# Designing a minibinder against SecB

The target is the preprotein translocase subunit SecB from Rheinheimera.

Target sequence: MKVGGEAMNLLLQEAIDNLSINDVYLTHVQSSIAADSPAKYENFEQFLTQTRSALPVVSEIELQNGEHLVRVECGYGFRWVEEAEGQEPVQKACIEATFAAEYSMKKLISNEAIAEFAKKNVHHHVWPFWREFLMSQTERMRLPRVTVHMWQFGFENLEKKAEPT

Starting binder sequence: MTTYDIDLPPPDSPDRRLIGRLHLGLERDDDGEVVPVPVDVPPDAVRVRVDVPDDFPGRPLRFELRR

The predicted pose of the binder on its target:
């Protein structure tokens, strides 16, 4: 009988040992700038910034030859908002992207192991692609340069963003 | 979390040509109707299991965007 934390570590380690990353690529992109706040001329540094990440969509795919793939779709967003007292924040610009990370499965592993891996490890593989995408998109849109920190575990941490280290 | 587990037509089946992309998933529109969400799959895929978070949809969580 395993202690609970040790059982989760073993599940995660099983996935780490048996999932090999093959590709990371975009599956969805959406971006916009509010019509009344063109980024070229508006001082976007006055607005608050927010980040988010979506819970991943996990696909396990069996191929005709008996091999299995895992695809994890990771959604990220970054936006500028103007807060007004007593009112809903007004979005001034938004950049969203979904990346798919595809893995080969060396041997069959449990659904629980795949889920733990998707929750904890996949963001490490995808985050650099999101960081690069966000940096290039802000330049294309003439939005302020954004410093995106390294991925930290836990969805709640994304809303606060740690200072650069 | 909702799990969809679908067997696909063989790659050489006529039914395969009708589905250039597999439409899976759960989406609620204004009427509450379930609308298939397209999911890209390899052409030689024979089975797909998709785990979708309870806060569907399968796209990035949108900020509360204004029209």
């Amino acid at each position: 009988m395993k202690v609970g934390g040790e059982a989760m570590n073993l599940l995660l380690q099983e996935a780490i040992d048996n999932l090999s990353i093959n590709d990371v690529y975009l599956t969805h992109v959406q971006s916009s700038i509010a019509a009344d706040s063109p980024a070229k001329y508006e001082n976007f540094e006055q607005f608050l910034t927010q980040t988010r990440s979506a819970l991943p969509v996990v696909s396990e795919i069996e191929l005709q030859n008996g091999e299995h793939l895992v695809r994890v779709e990771c959604g990220y967003g970054f936006r500028w908002v103007e807060e007004a007292e007593g009112q809903e924040p007004v979005q001034k610009a938004c950049i969203e992207a979904t990346f798919a990370a595809e893995y080969s499965m060396k041997k069959l592993i449990s659904n629980e192991a795949i889920a733990e891996f998707a929750k904890k490890n996949v963001h490490h593989h995808v985050w650099p692609f999101w960081r690069e995408f966000l940096m290039s998109q802000t330049e294309r849109m003439r939005l302020p340069r954004v410093t995106v920190h390294m991925w930290q575990f836990g969805f709640e941490n994304l809303e606060k963003k740690a200072e650069p280290t | 979390m909702t799990t969809y587990d679908i067997d696909l037509p063989p790659p050489d089946s006529p039914d395969r040509r009708l589905i250039g992309r597999l439409h899976l998933g759960l989406e609620r529109d204004d009427d509450g109707e379930v609308v298939p969400v397209p999911v890209d799959v390899p052409p030689d895929a024979v089975r797909v299991r998709v785990d979708v978070p309870d806060d569907f949809p399968g796209r990035p969580l949108r900020f509360e965007l204004r029209r």

All structures here are computed models, so every effect on binding is a prediction rather than a measurement.

## Round 1

R47H+P53W+R59H altered binder residues that made a backbone hydrogen bond to target Glu62 (Arg47), rested against target Leu55, Pro56 and Val57 (Pro53), and touched target His28 (Arg59). Predicted affinity was essentially unchanged, and the starting design remained the current lead.

His47 kept the backbone bond, and His59 found no lasting partner. The pose shifted, bringing Trp53 against target Val58 and Ala115, which perhaps just traded one nonpolar patch for another.

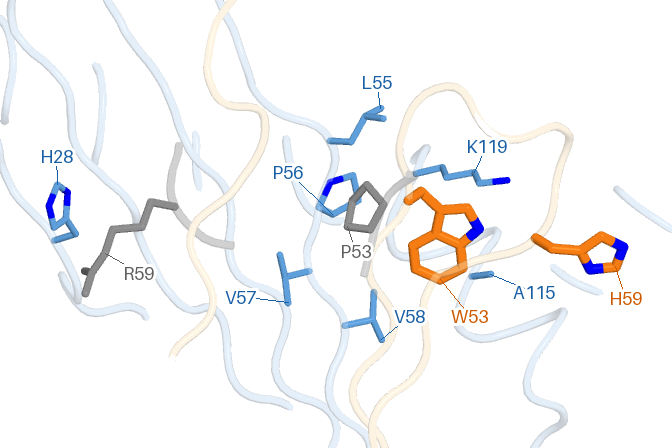
P53W and R59H with target residues including His28, Val58 and Ala115; old side chains are gray, new ones orange and target residues blue. The close-ups each come from a single predicted structure, whose polar contacts are dashed; only those that persist from model to model count as bonds in the text.

## Round 2

In V46E+L65R, binder Val46 had been hydrogen-bonded to the backbone of target Glu62 and nestled against Glu62 and Gln64, while Leu65 had no regular contact. The result was a large predicted loss.

No reliable pose emerged. A carboxylate beside target Glu62 could be repelled, although L65R may also have contributed.

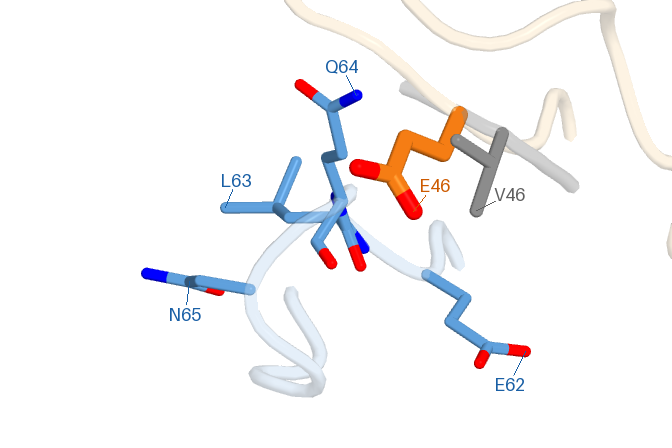
V46E laid onto the earlier pose, near target Glu62, Leu63 and Gln64.

## Round 3

D51L+P53W+D55G replaced binder Asp51, backbone-bonded to target Val58, along with Pro53 and Asp55, which grazed target Leu55. The variant was predicted to bind about as tightly as the current lead and was not kept.

Leu51 retained the bond and added packing with target Val58, Asn111 and Ile114, while Trp53 again reached Val58 and Ala115. In the shifted pose, however, binder Arg49 stopped packing against target Glu60 and Asn111, possibly canceling the benefit.

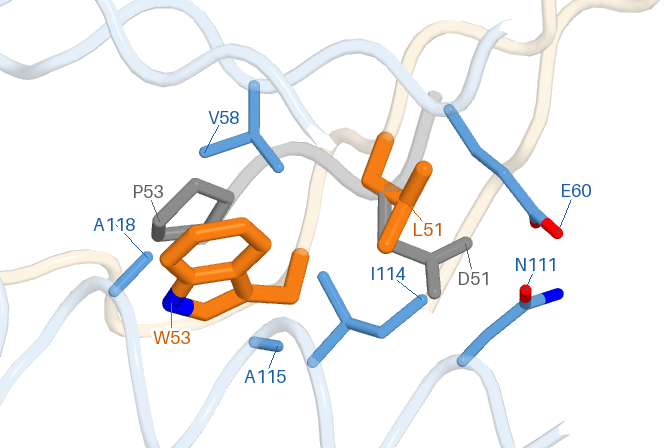
P53W and D51L near target Val58, Asn111, Ile114 and Ala115, with the old binder laid onto the new pose.

## Round 4

V37I+P38V changed neighboring binder strand residues, neither in steady contact with the target. Predicted affinity increased, and this became the current lead.

The new residues also stayed clear of the target, but binder Asp40 now packed against target Arg71. Valine suits a β-strand better than proline, so a more regular strand is a plausible, indirect explanation.

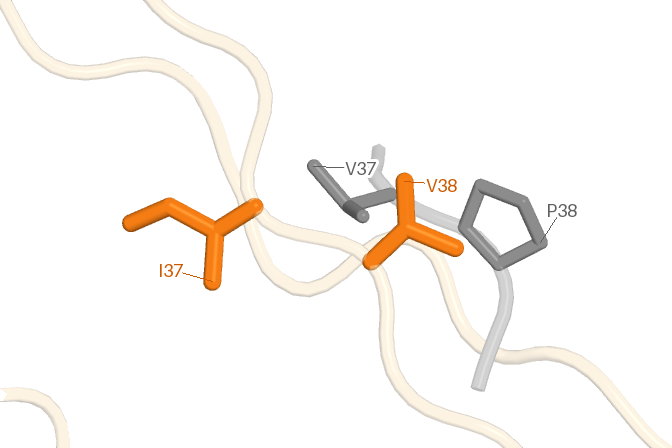
P38V and V37I, with no target residue close enough to draw.

## Round 5

R47Y+R49T+R59N removed the binder's Arg47 and Arg59, which met target Glu62 and His28, and its Arg49. Arg49 had formed a backbone bond and salt bridge with target Glu60 and a hydrogen bond with Asn111. The variant was predicted to bind far more weakly.

Its placement was uncertain. Short, neutral threonine cannot reproduce the salt bridge, but the substitutions cannot be judged separately.

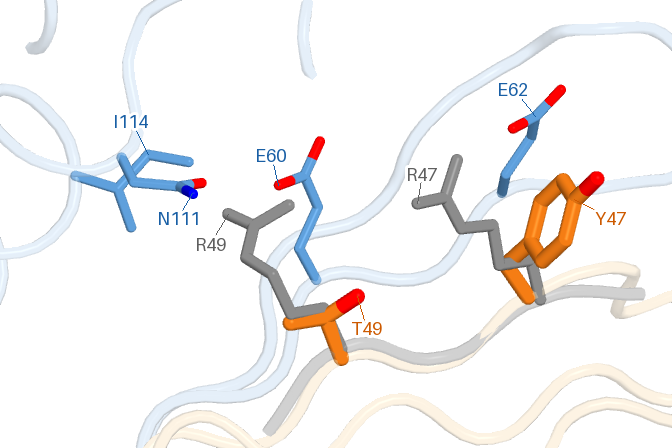
R49T and R47Y near target Glu60, Glu62 and Asn111.

## Round 6

A45G+R49H+L61K again replaced binder Arg49. Ala45 had brushed target Ile61 through Leu63, and Leu61 had lain against target Gly75 and Tyr76, with a backbone bond to Glu96. The set was predicted to destabilize the complex severely.

No dependable pose was found. Losing arginine's reach, loosening a loop with glycine and charging a packed position could each be responsible.

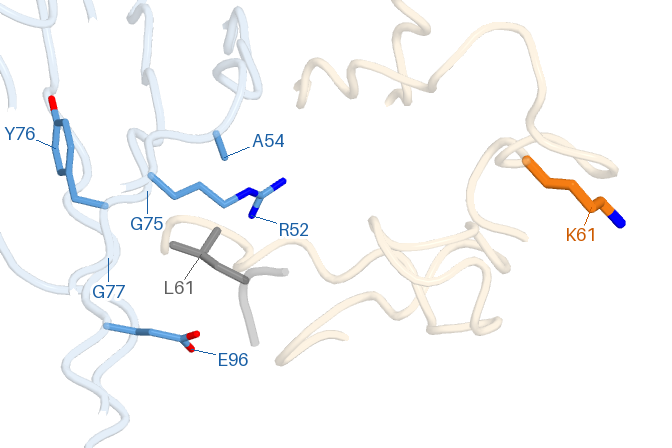
L61K laid onto the earlier pose, near target Gly75, Tyr76 and Glu96.

## Round 7

V48H+E64D changed binder Val48, which sat against target Ile61, and Glu64, which skimmed target Gln50 and Arg52. Predicted affinity decreased.

His48 still touched Ile61 and gained a hydrogen bond to target Ser59, while Asp64 made no steady contact. Binder Arg49 lost its salt bridge, and packing on target Leu63 and Arg71 lapsed, suggesting that the larger polar ring disturbed its neighbors.

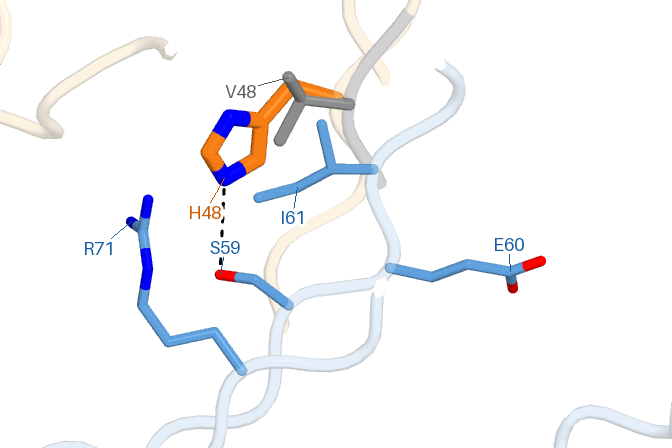
V48H near target Ser59, Glu60, Ile61 and Arg71.

## Round 8

R47Q+R49K+R62H replaced binder arginines whose backbones bonded to target Glu62, Glu60 and Arg52, respectively. A large predicted loss followed, without a trustworthy pose.

Keeping a positive charge at binder position 49 was therefore insufficient in this combination. Lysine may poorly mimic arginine's hydrogen bonding, though the other substitutions remain suspects.

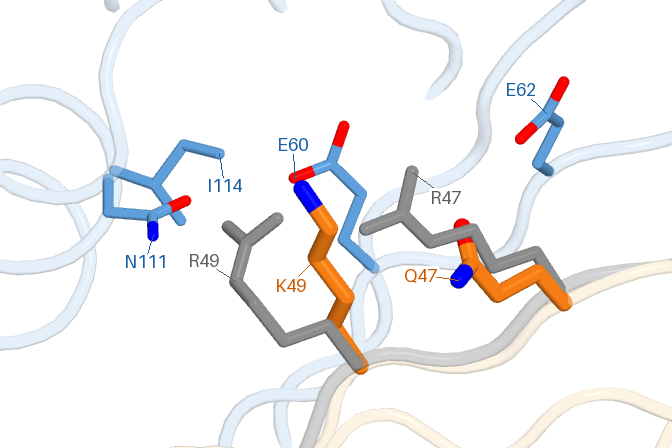
R49K and R47Q near target Glu60, Glu62 and Asn111.

## Round 9

In P36E+D40P+D51S, binder Pro36 had no steady contact, Asp40 was salt-bridged to target Arg71, and Asp51 was backbone-bonded to target Val58. The variant was predicted to bind more tightly and became the current lead.

Pro40 packed on Arg71, Ser51 preserved the backbone bond, and Glu36 stayed free. The pose shifted, setting binder Ile37 against target Val57 and binder Val39 against target Ser59. This closer fit may have outweighed losing the salt bridge and binder Arg49's hydrogen bond to target Asn111.

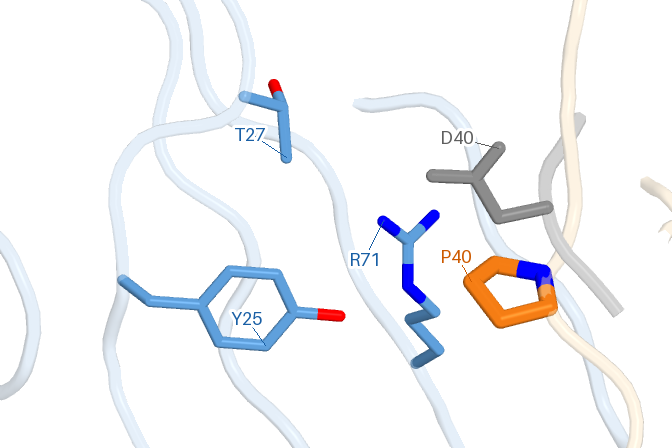
D40P near target Tyr25, Thr27 and Arg71.

## Round 10

R17A+L18E+G25F involved binder positions with no persistent target contact. It was predicted to stabilize the complex and was carried forward as the current lead.

The new side chains did not engage the target either, although binder Met1 moved from target Pro56 to Ala115. The contacts do not explain the gain, which might arise within the binder's fold.

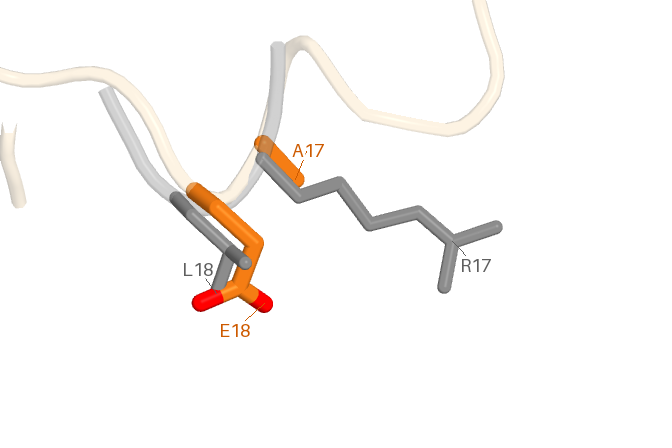
R17A and L18E, with no target residue close enough to draw.

## Round 11

R47P+S51T changed binder residues that were backbone-bonded to target Glu62 and Val58. Predicted affinity decreased sharply.

The binder could not be placed with confidence. Proline lacks an amide hydrogen and distorts strands, so it probably disrupted the pairing, though S51T was not tested alone.

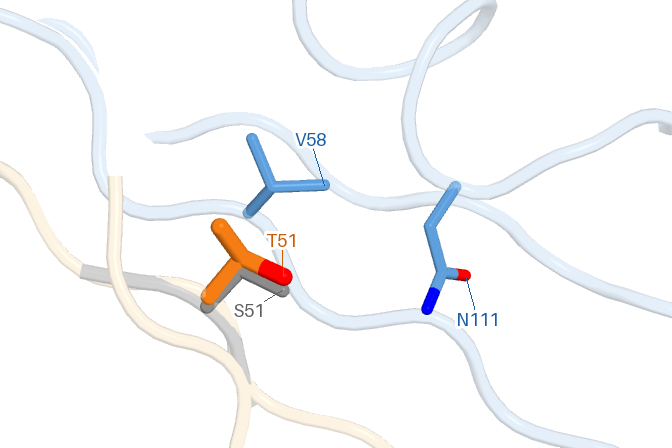
S51T near target Val58 and Asn111.

## Round 12

P40D+V46E+S51D placed acids at binder positions contacting target Arg71, Glu62 and Gln64, and Val58, respectively. The variant was predicted to bind much more weakly.

Asp40 regained its salt bridge and the backbone bonds survived, but Glu46 packed on target Leu63 and Gln64, no longer on Glu62. Binder Met1 left target Val58 and Ala115. As in round 2, repulsion near the target's acidic strand is plausible.

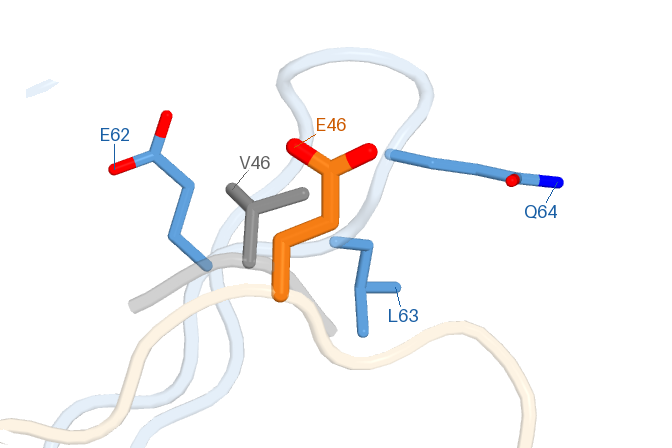
V46E near target Glu62, Leu63 and Gln64.

## Round 13

P11S+P53K replaced binder loop prolines, Pro11 against target Gln64 and Pro53 against target Leu55 and Pro56. This gave a predicted loss.

Ser11 hydrogen-bonded to Gln64, Lys53 kept only Leu55, and binder Val39 parted from target Ile61. The new bond may not have repaid the lost packing and loop rigidity.

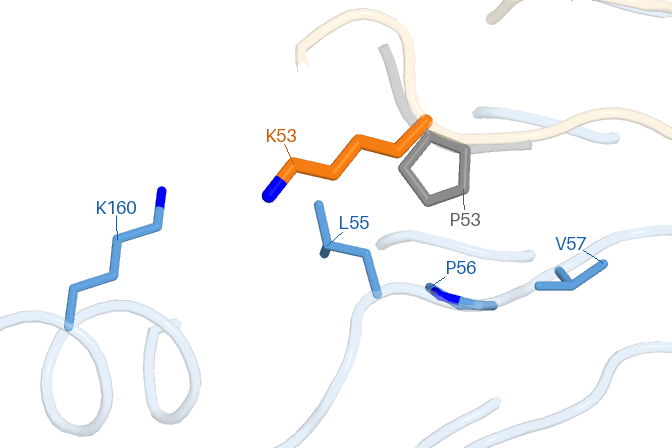
P53K near target Leu55, Pro56, Val57 and Lys160.

## Round 14

I37V+V48L shortened binder Ile37, which lay on target Val57, and lengthened Val48, now only grazing target Glu60 and Ile61. The pair was predicted to destabilize the complex.

Val37 still reached Val57. Leu48 packed on Ile61 while binder Val39 lost that contact, hinting at competition for the same surface.

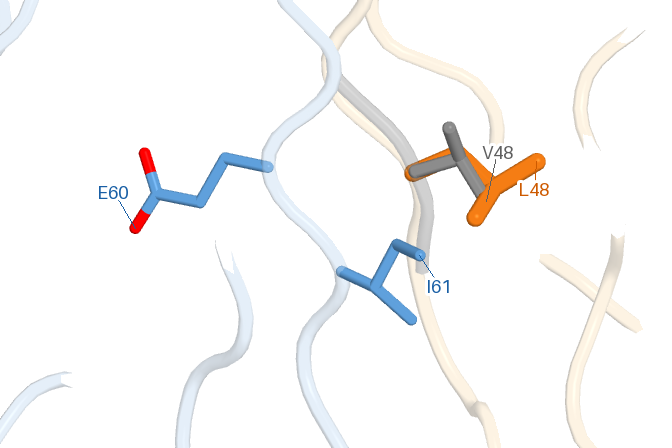
V48L near target Glu60 and Ile61.

## Round 15

I37V+P40D+S51D restored the starting residues at binder positions facing target Val57, Arg71 and Val58. Predicted affinity decreased.

Val37 and Asp40 made only glancing contacts, and Asp51 kept its backbone bond. Binder Met1 and Val39 lost packing, suggesting a looser fit. The loss was smaller than in round 12, which shared both aspartates, casting further suspicion on V46E.

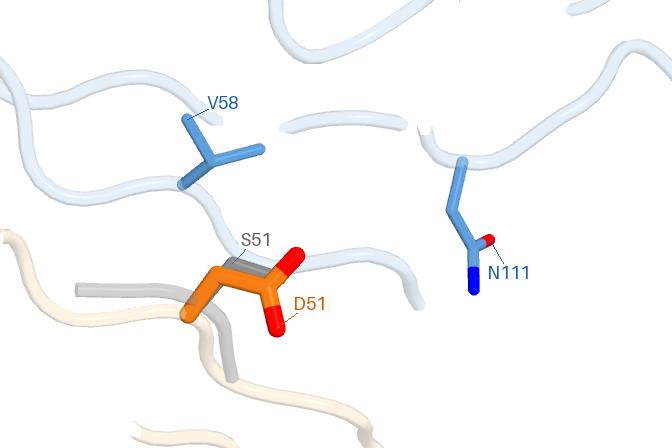
S51D near target Val58 and Asn111.

## Round 16

V38M+V48A+S51N changed binder Val38, lightly touching target Arg71 and Glu73, Val48, lightly touching target Glu60 and Ile61, and Ser51, bonded to target Val58. The variant was predicted to bind more weakly.

Met38 and Ala48 remained marginal, while Asn51 added a hydrogen bond to target Asn111. Binder Met1 lost target Val58 and binder Val39 lost target Ile61, perhaps because replacing the valines weakened the strands.

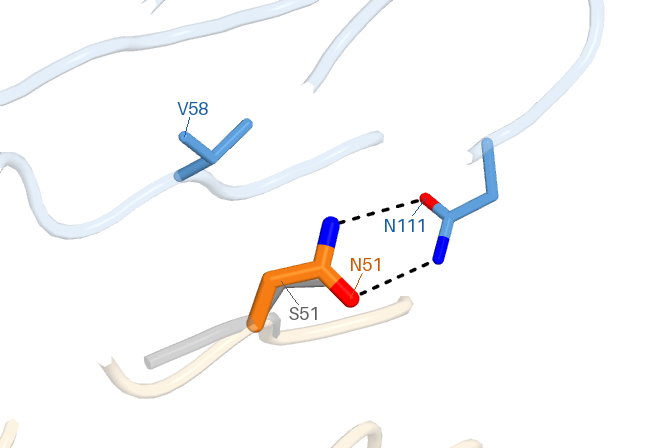
S51N near target Val58 and Asn111.

## Round 17

D12N+S51D+V52P altered binder Asp12, which had no steady contact, Ser51, bonded to target Val58, and Val52, packed against target Val57. The outcome was a predicted loss.

Asn12 stayed free and Asp51 held the backbone bond, but Pro52 left Val57. Binder Met1 and Val39 again lost packing, which binder Arg49's renewed contacts with target Glu60 and Asn111 apparently did not offset.

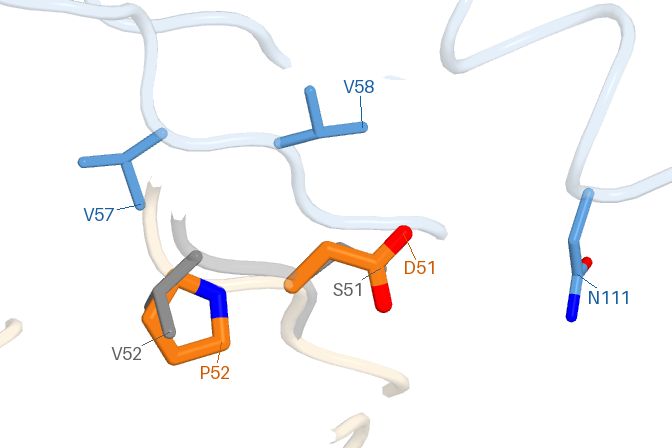
S51D and V52P near target Val57, Val58 and Asn111.

## What the predictions favor

The best design came from round 10 and combined V37I+P38V, P36E+D40P+D51S and R17A+L18E+G25F. It was predicted to bind far more tightly than the starting design, with a confidently modeled interface.

Final binder sequence: MTTYDIDLPPPDSPDRAEIGRLHLFLERDDDGEVVEIVVPVPPDAVRVRVSVPDDFPGRPLRFELRR

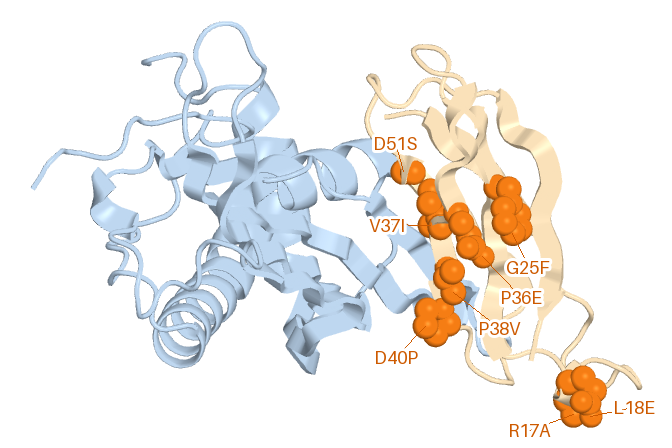
The final complex, with the target pale blue, the binder pale orange and side chains that differ from the start as orange spheres.

The predictions favor a binder that pairs with the target's strand from Val58 to Gln64, through the backbones of binder Asp44, Val46, Arg47, Arg49 and Ser51. Compact nonpolar side chains surround this pairing: binder Ile37 and Val52 on target Val57, Val39 and Pro42 on target Ile61, Pro40 on target Arg71, and Pro53 on target Leu55 and Pro56. Binder Met1 covers target Val58 and Ala115, and binder Pro11 meets target Gln64.

Since substitutions always came in groups, preferences at single positions are inferences. On the binder, the models favor valine at 46 and 48, small neutral serine at 51, and arginine at 49, whose every replacement accompanied a large predicted loss. They argue against glutamate at 46, proline at 47 or 52, and adding an isolated hydrogen bond or salt bridge at the expense of the surrounding packing.